# Fitting a minibinder to a DUF4919 protein, side chain by side chain

A tyrosine sits on one of the target's helices, its broad ring offering a natural resting place for leucines and isoleucines. Around it lie more nonpolar side chains, bordered by charged ones. The target is a DUF4919 domain-containing protein from Chloroflexota, possibly just one domain of it, and our starting point is a 70-residue helical minibinder.

Target sequence: MLPSAPNRSSIRSVGLSLKRRNFLDEDKHVDYEQLLACALNDLTQVDFTALREAYTRTPHYDPYRSGAIDEQLIALTHAQDWAGAAVLCERLLAADYLHAPLHLVIAYIYQELEDEARATWHLRFARGLIHSLLSSGDGRSPESAFKVITLREEYELLRALSLESLGQRLIAHNERYYDVLSVQDANGAQGEIFFDVTAIIKHARGDSE

Starting binder: MKEEKKKANKAFNKIYKKGVKNNLTGSEVFKALLKTAKESLSLEVIIFLLYILLKEDYDPKLRKIKKRLK

The two are predicted to dock like this:
């Protein structure tokens, strides 16, 4: 009467997809849905880097998804319709859960609704995503580039560092790909930051991973 | 854009300094920042201020990156 977990007889009946390599692949790769469910249960034990990497292995991975905040969400917050903004932002997050700016926006919304627990929770989730990105490198060179899985993460990192983009160029180095962003701080000081965009480029070419 | 970010930084520094002086928690500073921001600042600037609030965990790395800028 139980819904069966995957078993060997089910695997055999599907034929060639049941080779030994397939079994090892399942053992090697923790499912994004499982990692996300664990994160929703307890943020203190979350490996946000593993979560971001697992997203790249989903069929819905979209490295070019827009980072722009939904215009209707902006209008609702401007009108101070916090309950309506919360409903919309929850729906947007359900489709785009690793979007750190949306977690910051809904933290703001929940603060206005005086729901401190939810506001704090989302702030911690956004912090975890940003920390994973910042800890991936130091951006000095291709060898220590920040590792990004979506194009918008470059700009999320610049916001976290209070930097503005002046332009970018794409380079190839040792079979990897890098965006080199020219950046400026509030005082006009300028420099360059390296982002490893290999996962993004390989996805665009169909070469995955 | 630049002027709005400048105003936001100024407001943040004022609120943060007051928070340290009064031993406010991060949550209390966050609330104070949002109350100050919502009357005069756009959602994008509020998001920018929230990123600045998170920077406390990243200060050493931010300092290293800023030392490379000219």
């Amino acid at each position: 009467m139980l819904p069966s977990a995957p078993n060997r007889s089910s695997i055999r009946s599907v034929g060639l997809s049941l080779k030994r390599r397939n079994f090892l692949d399942e053992d090697k790769h923790v499912d994004y849905e499982q990692l996300l469910a664990c994160a929703l249960n307890d943020l203190t034990q979350v490996d946000f880097t593993a979560l971001r990497e697992a997203y790249t292995r989903t069929p819905h991975y979209d490295p070019y998804r827009s980072g722009a905040i939904d215009e209707q969400l902006i209008a609702l917050t401007h009108a101070q319709d916090w309950a309506g903004a919360a409903v919309l932002c929850e729906r947007l997050l359900a489709a785009d859960y690793l979007h750190a700016p949306l977690h910051l926006v809904i933290a703001y919304i929940y603060q206005e609704l005086e729901d401190e627990a939810r506001a704090t929770w989302h702030l911690r989730f956004a912090r975890g995503l940003i920390h994973s990105l910042l800890s991936s490198g130091d951006g000095r060179s291709p060898e220590s580039a920040f590792k990004v899985i979506t194009l918008r993460e470059e700009y999320e990192l610049l916001r976290a560092l209070s930097l503005e983009s002046l332009g970018q160029r794409l380079i190839a180095h040792n079979e990897r790909y890098y965006d080199v962003l020219s950046v400026q701080d509030a005082n006009g000081a300028q420099g360059e930051i390296f982002f490893d965009v290999t996962a993004i480029i390989k996805h665009a070419r169909g070469d995955s991973e | 854009m630049k002027e709005e970010k400048k105003k936001a930084n100024k407001a943040f520094n004022k609120i943060y300094k007051k928070g340290v002086k009064n031993n406010l928690t991060g949550s209390e500073v966050f609330k104070a920042l949002l109350k100050t921001a919502k009357e005069s600042l756009s959602l994008e600037v509020i998001i920018f201020l929230l990123y600045i609030l998170l920077k406390e965990d990243y200060d050493p790395k931010l300092r290293k990156i800023k030392k490379r800028l000219k």

Every structure and outcome here comes from computation, not from an assay. Each variant changes the binder and is compared with the running best, initially the starting design. Replacements carry forward only when their variant comes out ahead.

## 1. Lys31 and Asp57

What is the net effect of leucine in place of Lys31 and tryptophan in place of Asp57? Lys31 touches target Gln111 and forms a salt bridge with Glu116, while Asp57 pairs with target Arg127.

Result: A net loss in predicted binding. The variant cannot be placed reliably. Tryptophan may be too bulky beside the arginine, though neither replacement is tested alone.

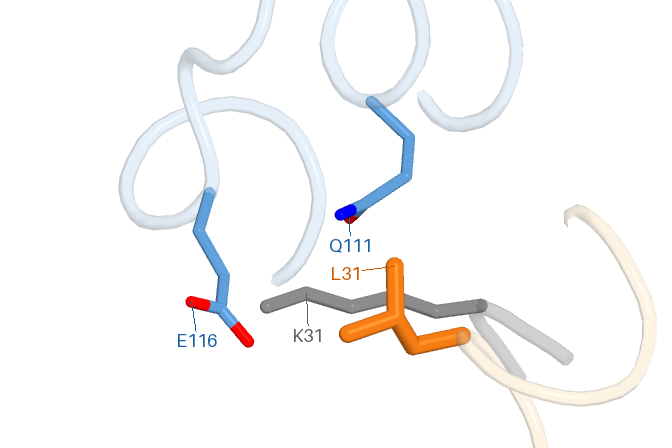
Leucine in place of Lys31 near Gln111 and Glu116, with the old side chain gray, the new one orange and target residues blue. These views use one predicted model apiece and draw its polar contacts as dashes; the text follows the consensus of the predictions, so the two can differ.

## 2. Leu54 and Tyr58

Suppose we put alanine in place of Leu54 and tryptophan in place of Tyr58. Would binding suffer? Leu54 rests against target Leu123 and Arg127, and Tyr58, in a loop, against target Ile130, His131 and Leu134.

Result: Yes, the prediction is a poorer binder. No dependable pose emerges. Alanine may leave a hollow, or tryptophan may not fit the tyrosine's space.

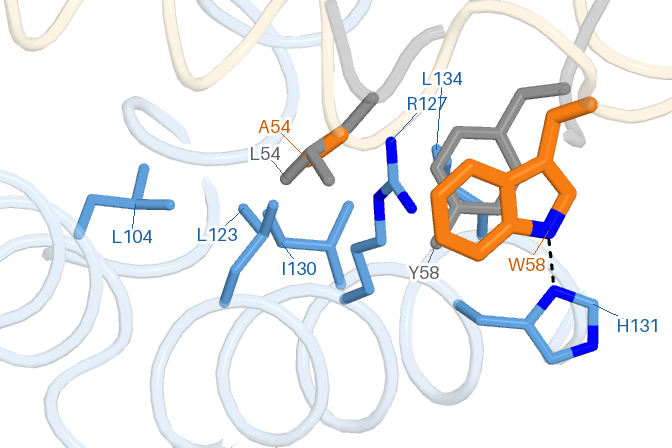
Alanine at 54 and tryptophan at 58, with target Leu123, Arg127, Ile130 and His131.

## 3. Leu54 and Leu69

What would you expect from phenylalanine in place of Leu54 and alanine in place of Leu69? Leu54 meets target Leu123 and Arg127; Leu69, near the binder's end, meets target Asp185, Ala189, Gln190 and Gly191.

Result: Probably weaker binding, by prediction. The pose is again uncertain. With both a smaller and a larger residue faring poorly, position 54 may be particular about size, although each came with another change.

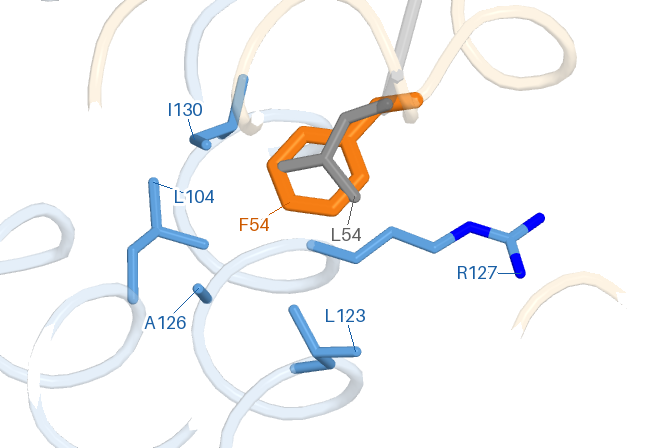
Phenylalanine in place of Leu54, near target Leu123, Arg127 and Ile130.

## 4. Lys31 and Leu43

How does binding change with leucine in place of Lys31 and phenylalanine in place of Leu43? Lys31 contacts target Gln111 and Glu116, and Leu43 lies against target Ile74 and Tyr108.

Result: No net effect is predicted. Leu31 keeps both neighbors without the salt bridge. Phe43 adds target Thr77 and Val105, but binder Ile47 loses target Ile69 and Val105, so gains and losses may cancel. Since Leu31 is tolerated here, tryptophan becomes the likelier culprit in variant 1.

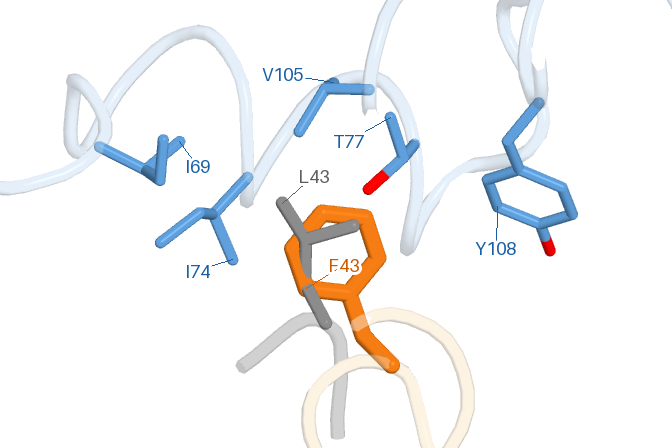
Phenylalanine in place of Leu43, among target Ile74, Thr77, Val105 and Tyr108.

## 5. Ile47 and Leu69

Would phenylalanine in place of Ile47 and serine in place of Leu69 make a poorer binder? Ile47 touches target Ile69 and Val105, while binder Leu69 lies along target Asp185 and Ala189 through Gly191.

Result: Yes, a poorer one in the model. Its position on the target is unresolved. A ring may crowd position 47, or shortening Leu69, as in variant 3, may cost useful packing.

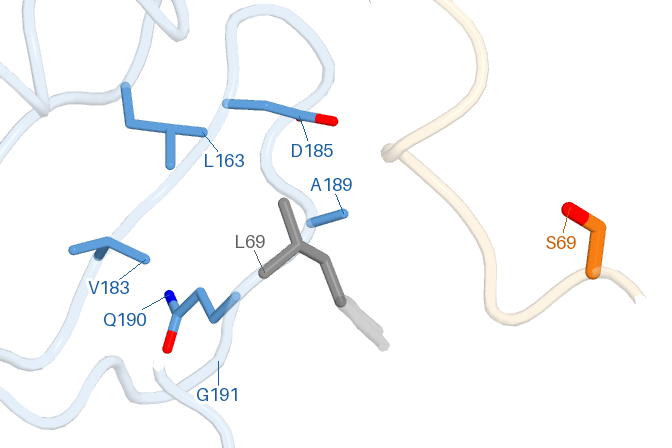
Serine in place of Leu69, laid onto the earlier design's pose, near target Asp185, Ala189 and Gln190.

## 6. Lys2 and Leu34

What might arginine in place of Lys2 and alanine in place of Leu34 do? Lys2 only grazes target Glu164, whereas Leu34 sits against target Tyr108 and Gln111.

Result: Probably nothing to predicted binding. The pose is unreliable, so contacts cannot explain the tie, and it is weak evidence that Leu34 is dispensable.

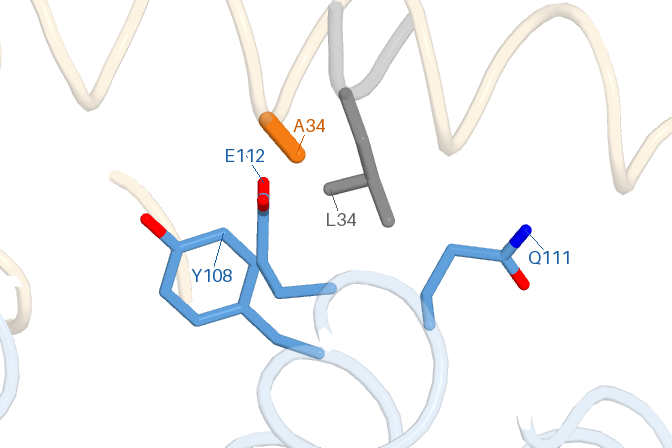
Alanine in place of Leu34, beside target Tyr108, Gln111 and Glu112.

## 7. Lys5 and Tyr51

What is the net effect of tyrosine in place of Lys5 and methionine in place of Tyr51? Lys5 has no lasting target contact. Tyr51, on the third helix, meets target Leu104, Ile130, Arg159 and Ala160.

Result: A large predicted gain, making this the running best. Met51 keeps those partners and adds target Glu156. Binder Ile47 now reaches target Pro101, and Leu54 reaches target Leu104 and Ala126, though binder Tyr58 and Lys61 each lose a hydrogen bond. Flexible methionine plausibly lets the helix settle better than a rigid ring does. Tyr5 stays clear of the target but could contribute indirectly.

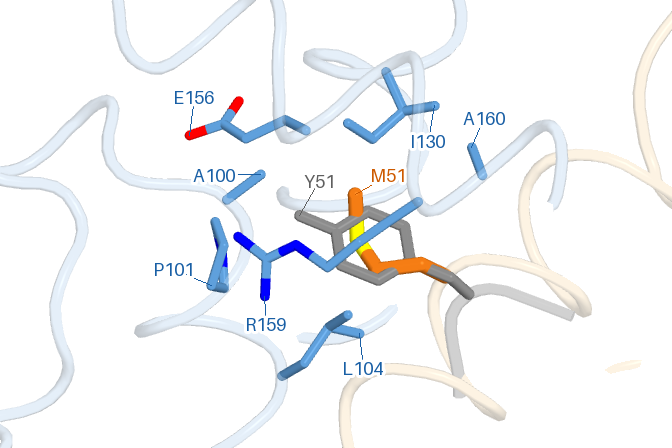
Methionine in place of Tyr51, among target Leu104, Ile130, Glu156, Arg159 and Ala160.

## 8. Leu54 and Leu62

Suppose isoleucine stands in place of both Leu54 and Leu62. Would binding weaken? Leu54 now touches target Leu104, Ala126, Arg127 and Ile130, and Leu62 touches target Leu134.

Result: No, it is modelled as about as good as before. Ile54 trades target Leu104 for Leu123 and keeps the backbone hydrogen bond to His131, while Ile62 loses steady contact. A nonpolar side chain of the same size seems sufficient at 54.

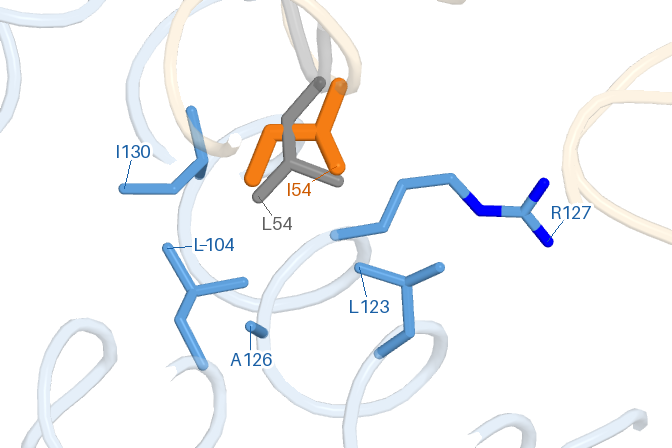
Isoleucine in place of Leu54, with target Leu104, Leu123, Ala126, Arg127 and Ile130.

## 9. Leu34 and Lys66

What do you expect of phenylalanine in place of Leu34 and glutamate in place of Lys66? Leu34 contacts target Tyr108 and Gln111, and Lys66 hydrogen-bonds to the backbone of target Leu161.

Result: Much weaker predicted binding. Phe34 keeps Tyr108 but loses Gln111, and Glu66 makes no steady contact. The ring may be too large, and glutamate cannot donate lysine's hydrogen bond; either could matter.

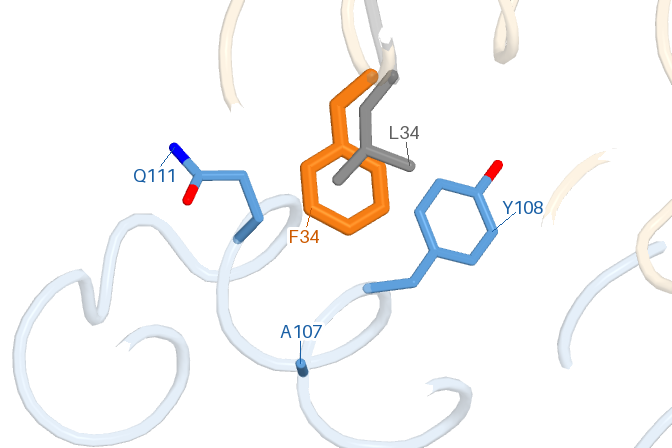
Phenylalanine in place of Leu34, near target Ala107, Tyr108 and Gln111.

## 10. Leu34 and Leu50

What follows from phenylalanine in place of Leu34 together with asparagine in place of Leu50? Leu34 leans on target Tyr108 and Gln111, and Leu50 on target Leu104.

Result: A large net loss in computed binding. No trustworthy pose is found. Polar asparagine is probably a poor partner for Leu104, and Phe34, common to this variant and the previous one, looks increasingly suspect.

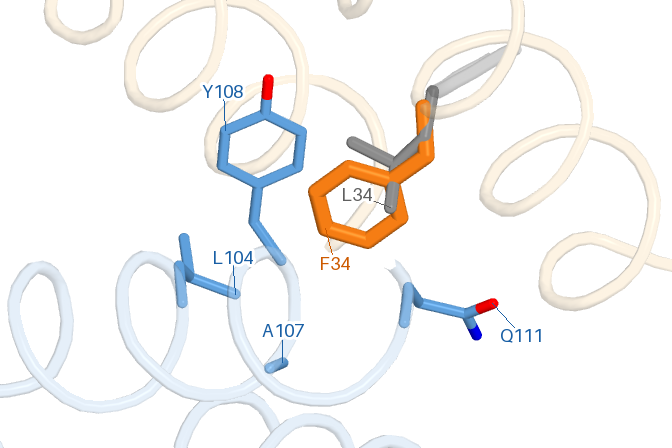
Phenylalanine in place of Leu34, with target Leu104, Tyr108 and Gln111.

## 11. Met51 and Lys66

Would tyrosine in place of Met51 and isoleucine in place of Lys66 give a poorer binder? Met51 nestles among target Leu104, Ile130, Glu156, Arg159 and Ala160; Lys66 bonds to the backbone of target Leu161.

Result: Yes, a poorer one is predicted. Tyr51 adds target Pro101, but binder Ile47 loses that contact, binder Lys55 loses target Leu161, and Ile66 has no steady partner. The ring may displace its neighbors. This supports methionine's role in variant 7, though the change at 66 clouds the comparison.

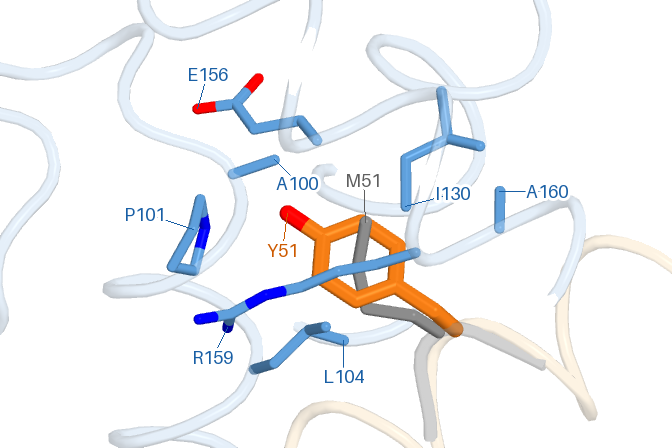
Tyrosine in place of Met51, near target Pro101, Leu104, Ile130 and Arg159.

## 12. Ser27 and Lys70

What should glutamate in place of Ser27 and asparagine in place of Lys70 do? Ser27, on the second helix, just brushes target Thr120. Terminal Lys70 shares a backbone hydrogen bond with target Gln190.

Result: Probably strengthen binding, the model says, and this becomes the running best. Glu27 lies against Thr120 and forms a salt bridge with target Arg124, while Asn70 has no lasting contact. The new charge pair, beyond serine's reach, is the likeliest explanation.

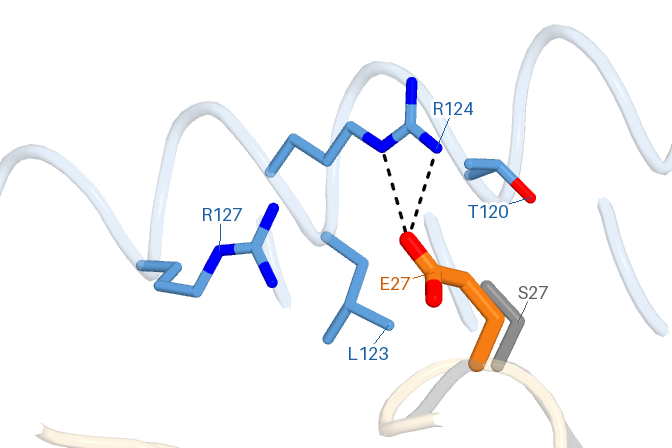
Glutamate in place of Ser27, beside target Thr120 and Arg124.

## 13. Asp57 and Lys67

What is the net effect of threonine in place of Asp57 and arginine in place of Lys67? Asp57 forms a salt bridge with target Arg127 and touches His131. Lys67 has no steady partner on the target.

Result: A net gain in predicted binding, and both replacements join the running best. Thr57 gives up the salt bridge and hydrogen-bonds to His131; Arg67 remains unengaged. A compact polar group may suit this spot better than a charge or the bulky tryptophan of variant 1.

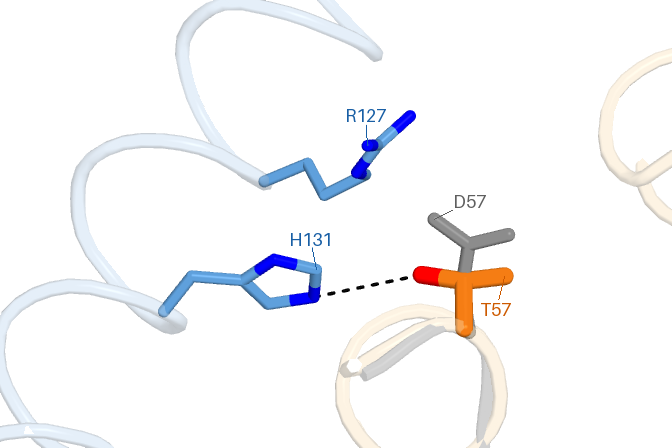
Threonine in place of Asp57, with target Arg127 and His131.

## 14. Ile52 and Lys66

Suppose we have alanine in place of Ile52 and tyrosine in place of Lys66. Would binding suffer? Ile52 only skims target Arg159, Ala160 and Ser162, and Lys66 by now has no steady contact.

Result: Yes, the predicted binder is far poorer. Ala52 skims the same residues and Tyr66 reaches target Leu161. Other contacts reshuffle, with binder Leu43, Ile47 and Met51 losing target Val105, Ile69 and Ala160 respectively. These changes do not readily explain so large a drop; Ile52 may help support the binder's own fold.

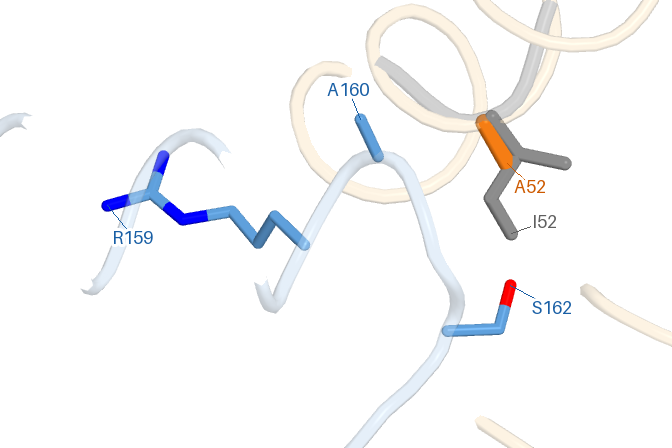
Alanine in place of Ile52, near target Arg159, Ala160 and Ser162.

## 15. Phe30 and Leu50

What would you expect from methionine in place of Phe30 and phenylalanine in place of Leu50? Phe30 spans target Ala107, Gln111 and Leu123, while Leu50 meets target Leu104.

Result: Much weaker binding is predicted. The binder shifts, Met30 keeps only Leu123, and Phe50 still touches Leu104. Methionine may cover too little of the ring's footprint, or extra bulk at 50 may push the helix aside.

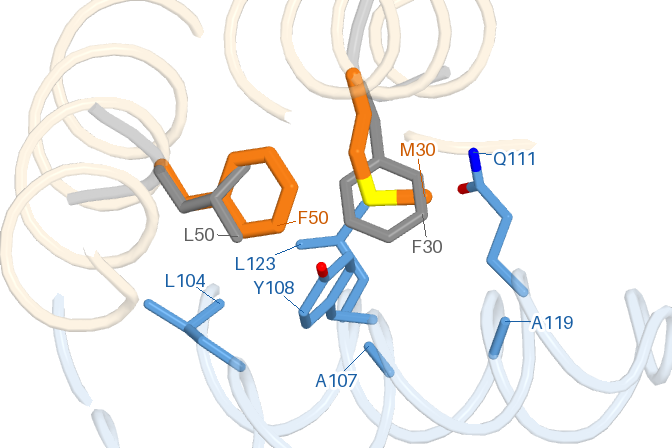
Methionine at 30 and phenylalanine at 50, with target Leu104, Ala107, Gln111 and Leu123.

## 16. Gly26 and Ile47

How does binding respond to proline in place of Gly26 and serine in place of Ile47? Gly26 makes no lasting target contact, while Ile47 fits against target Ile69, Pro101 and Val105.

Result: A large net loss in the model. Ser47 merely grazes target Leu104 and Val105, probably leaving a nonpolar patch underfilled. Pro26 stays off the target but might disturb its own helix.

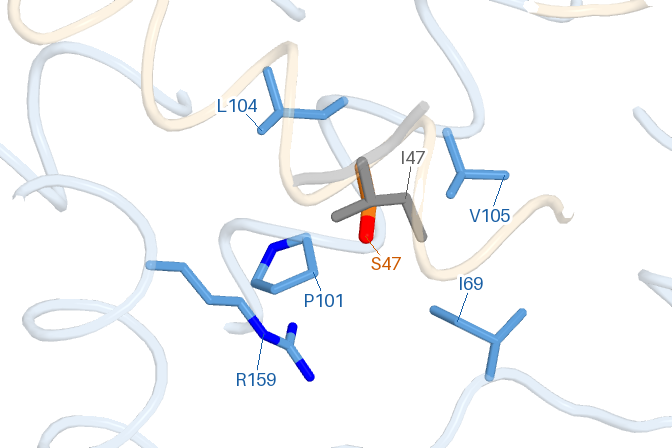
Serine in place of Ile47, near target Ile69, Pro101, Leu104 and Val105.

## 17. Leu54 and Lys66

Would valine in place of Leu54 and tyrosine in place of Lys66 make a poorer binder? Leu54 contacts target Leu104, Ala126, Arg127, Ile130 and His131; Lys66 has no steady partner.

Result: Yes, a poorer one by prediction. Val54 gains target Leu123 but loses Leu104 and Ala126, and Tyr66 meets target Leu161. The pose shifts, and binder positions 54, 57 and 58 lose their hydrogen bonds to target His131. Valine may be too short, although Tyr66 also featured in variant 14's decline.

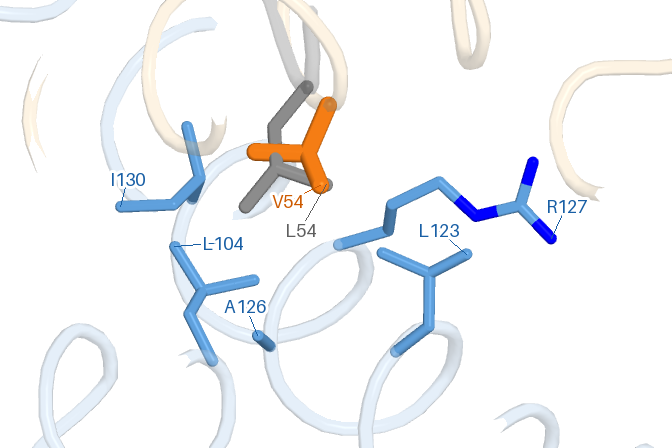
Valine in place of Leu54, among target Leu104, Leu123, Ala126, Arg127 and Ile130.

## What this target wants

The best design is variant 13, which carries Tyr5, Glu27, Met51, Thr57, Arg67 and Asn70. Its predicted binding is far better than the starting design's, and its interface is modelled with confidence.

Final binder: MKEEYKKANKAFNKIYKKGVKNNLTGEEVFKALLKTAKESLSLEVIIFLLMILLKETYDPKLRKIKRRLN

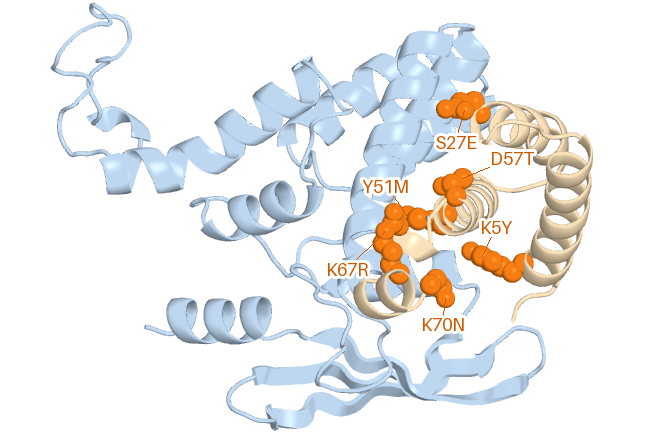
The final complex, with the target pale blue, the binder pale orange and side chains that differ from the start as orange spheres.

The predictions favor a nonpolar core of well-matched sizes on the binder's second and third helices. Binder Leu34, Leu43 and Ile46 surround target Tyr108, with Phe30 covering target Ala107, Gln111 and Leu123. Ile47 fills the patch at target Pro101 and Val105, and Leu50 meets target Leu104. Between target Leu104 and Ile130, flexible methionine is preferred at binder position 51, and leucine or isoleucine at 54.

Around that core, they favor polar partners. Binder Glu27 pairs with target Arg124, and Thr57 and the backbone at Tyr58 hydrogen-bond to target His131. Binder Lys31 and Lys38 pair with target Glu116 and Glu112, though the first bridge seems optional and the second is untested.

Since replacements always come in pairs, the cautions are inferences. The predictions disfavor rings at binder positions 34, 47, 50, 51 and 54, tryptophan at 57 or 58, polar residues at 47 or 50, and shrinking 52, 54 or 69. Phe30 and Lys66 also look best left alone, as every variant replacing either loses predicted binding.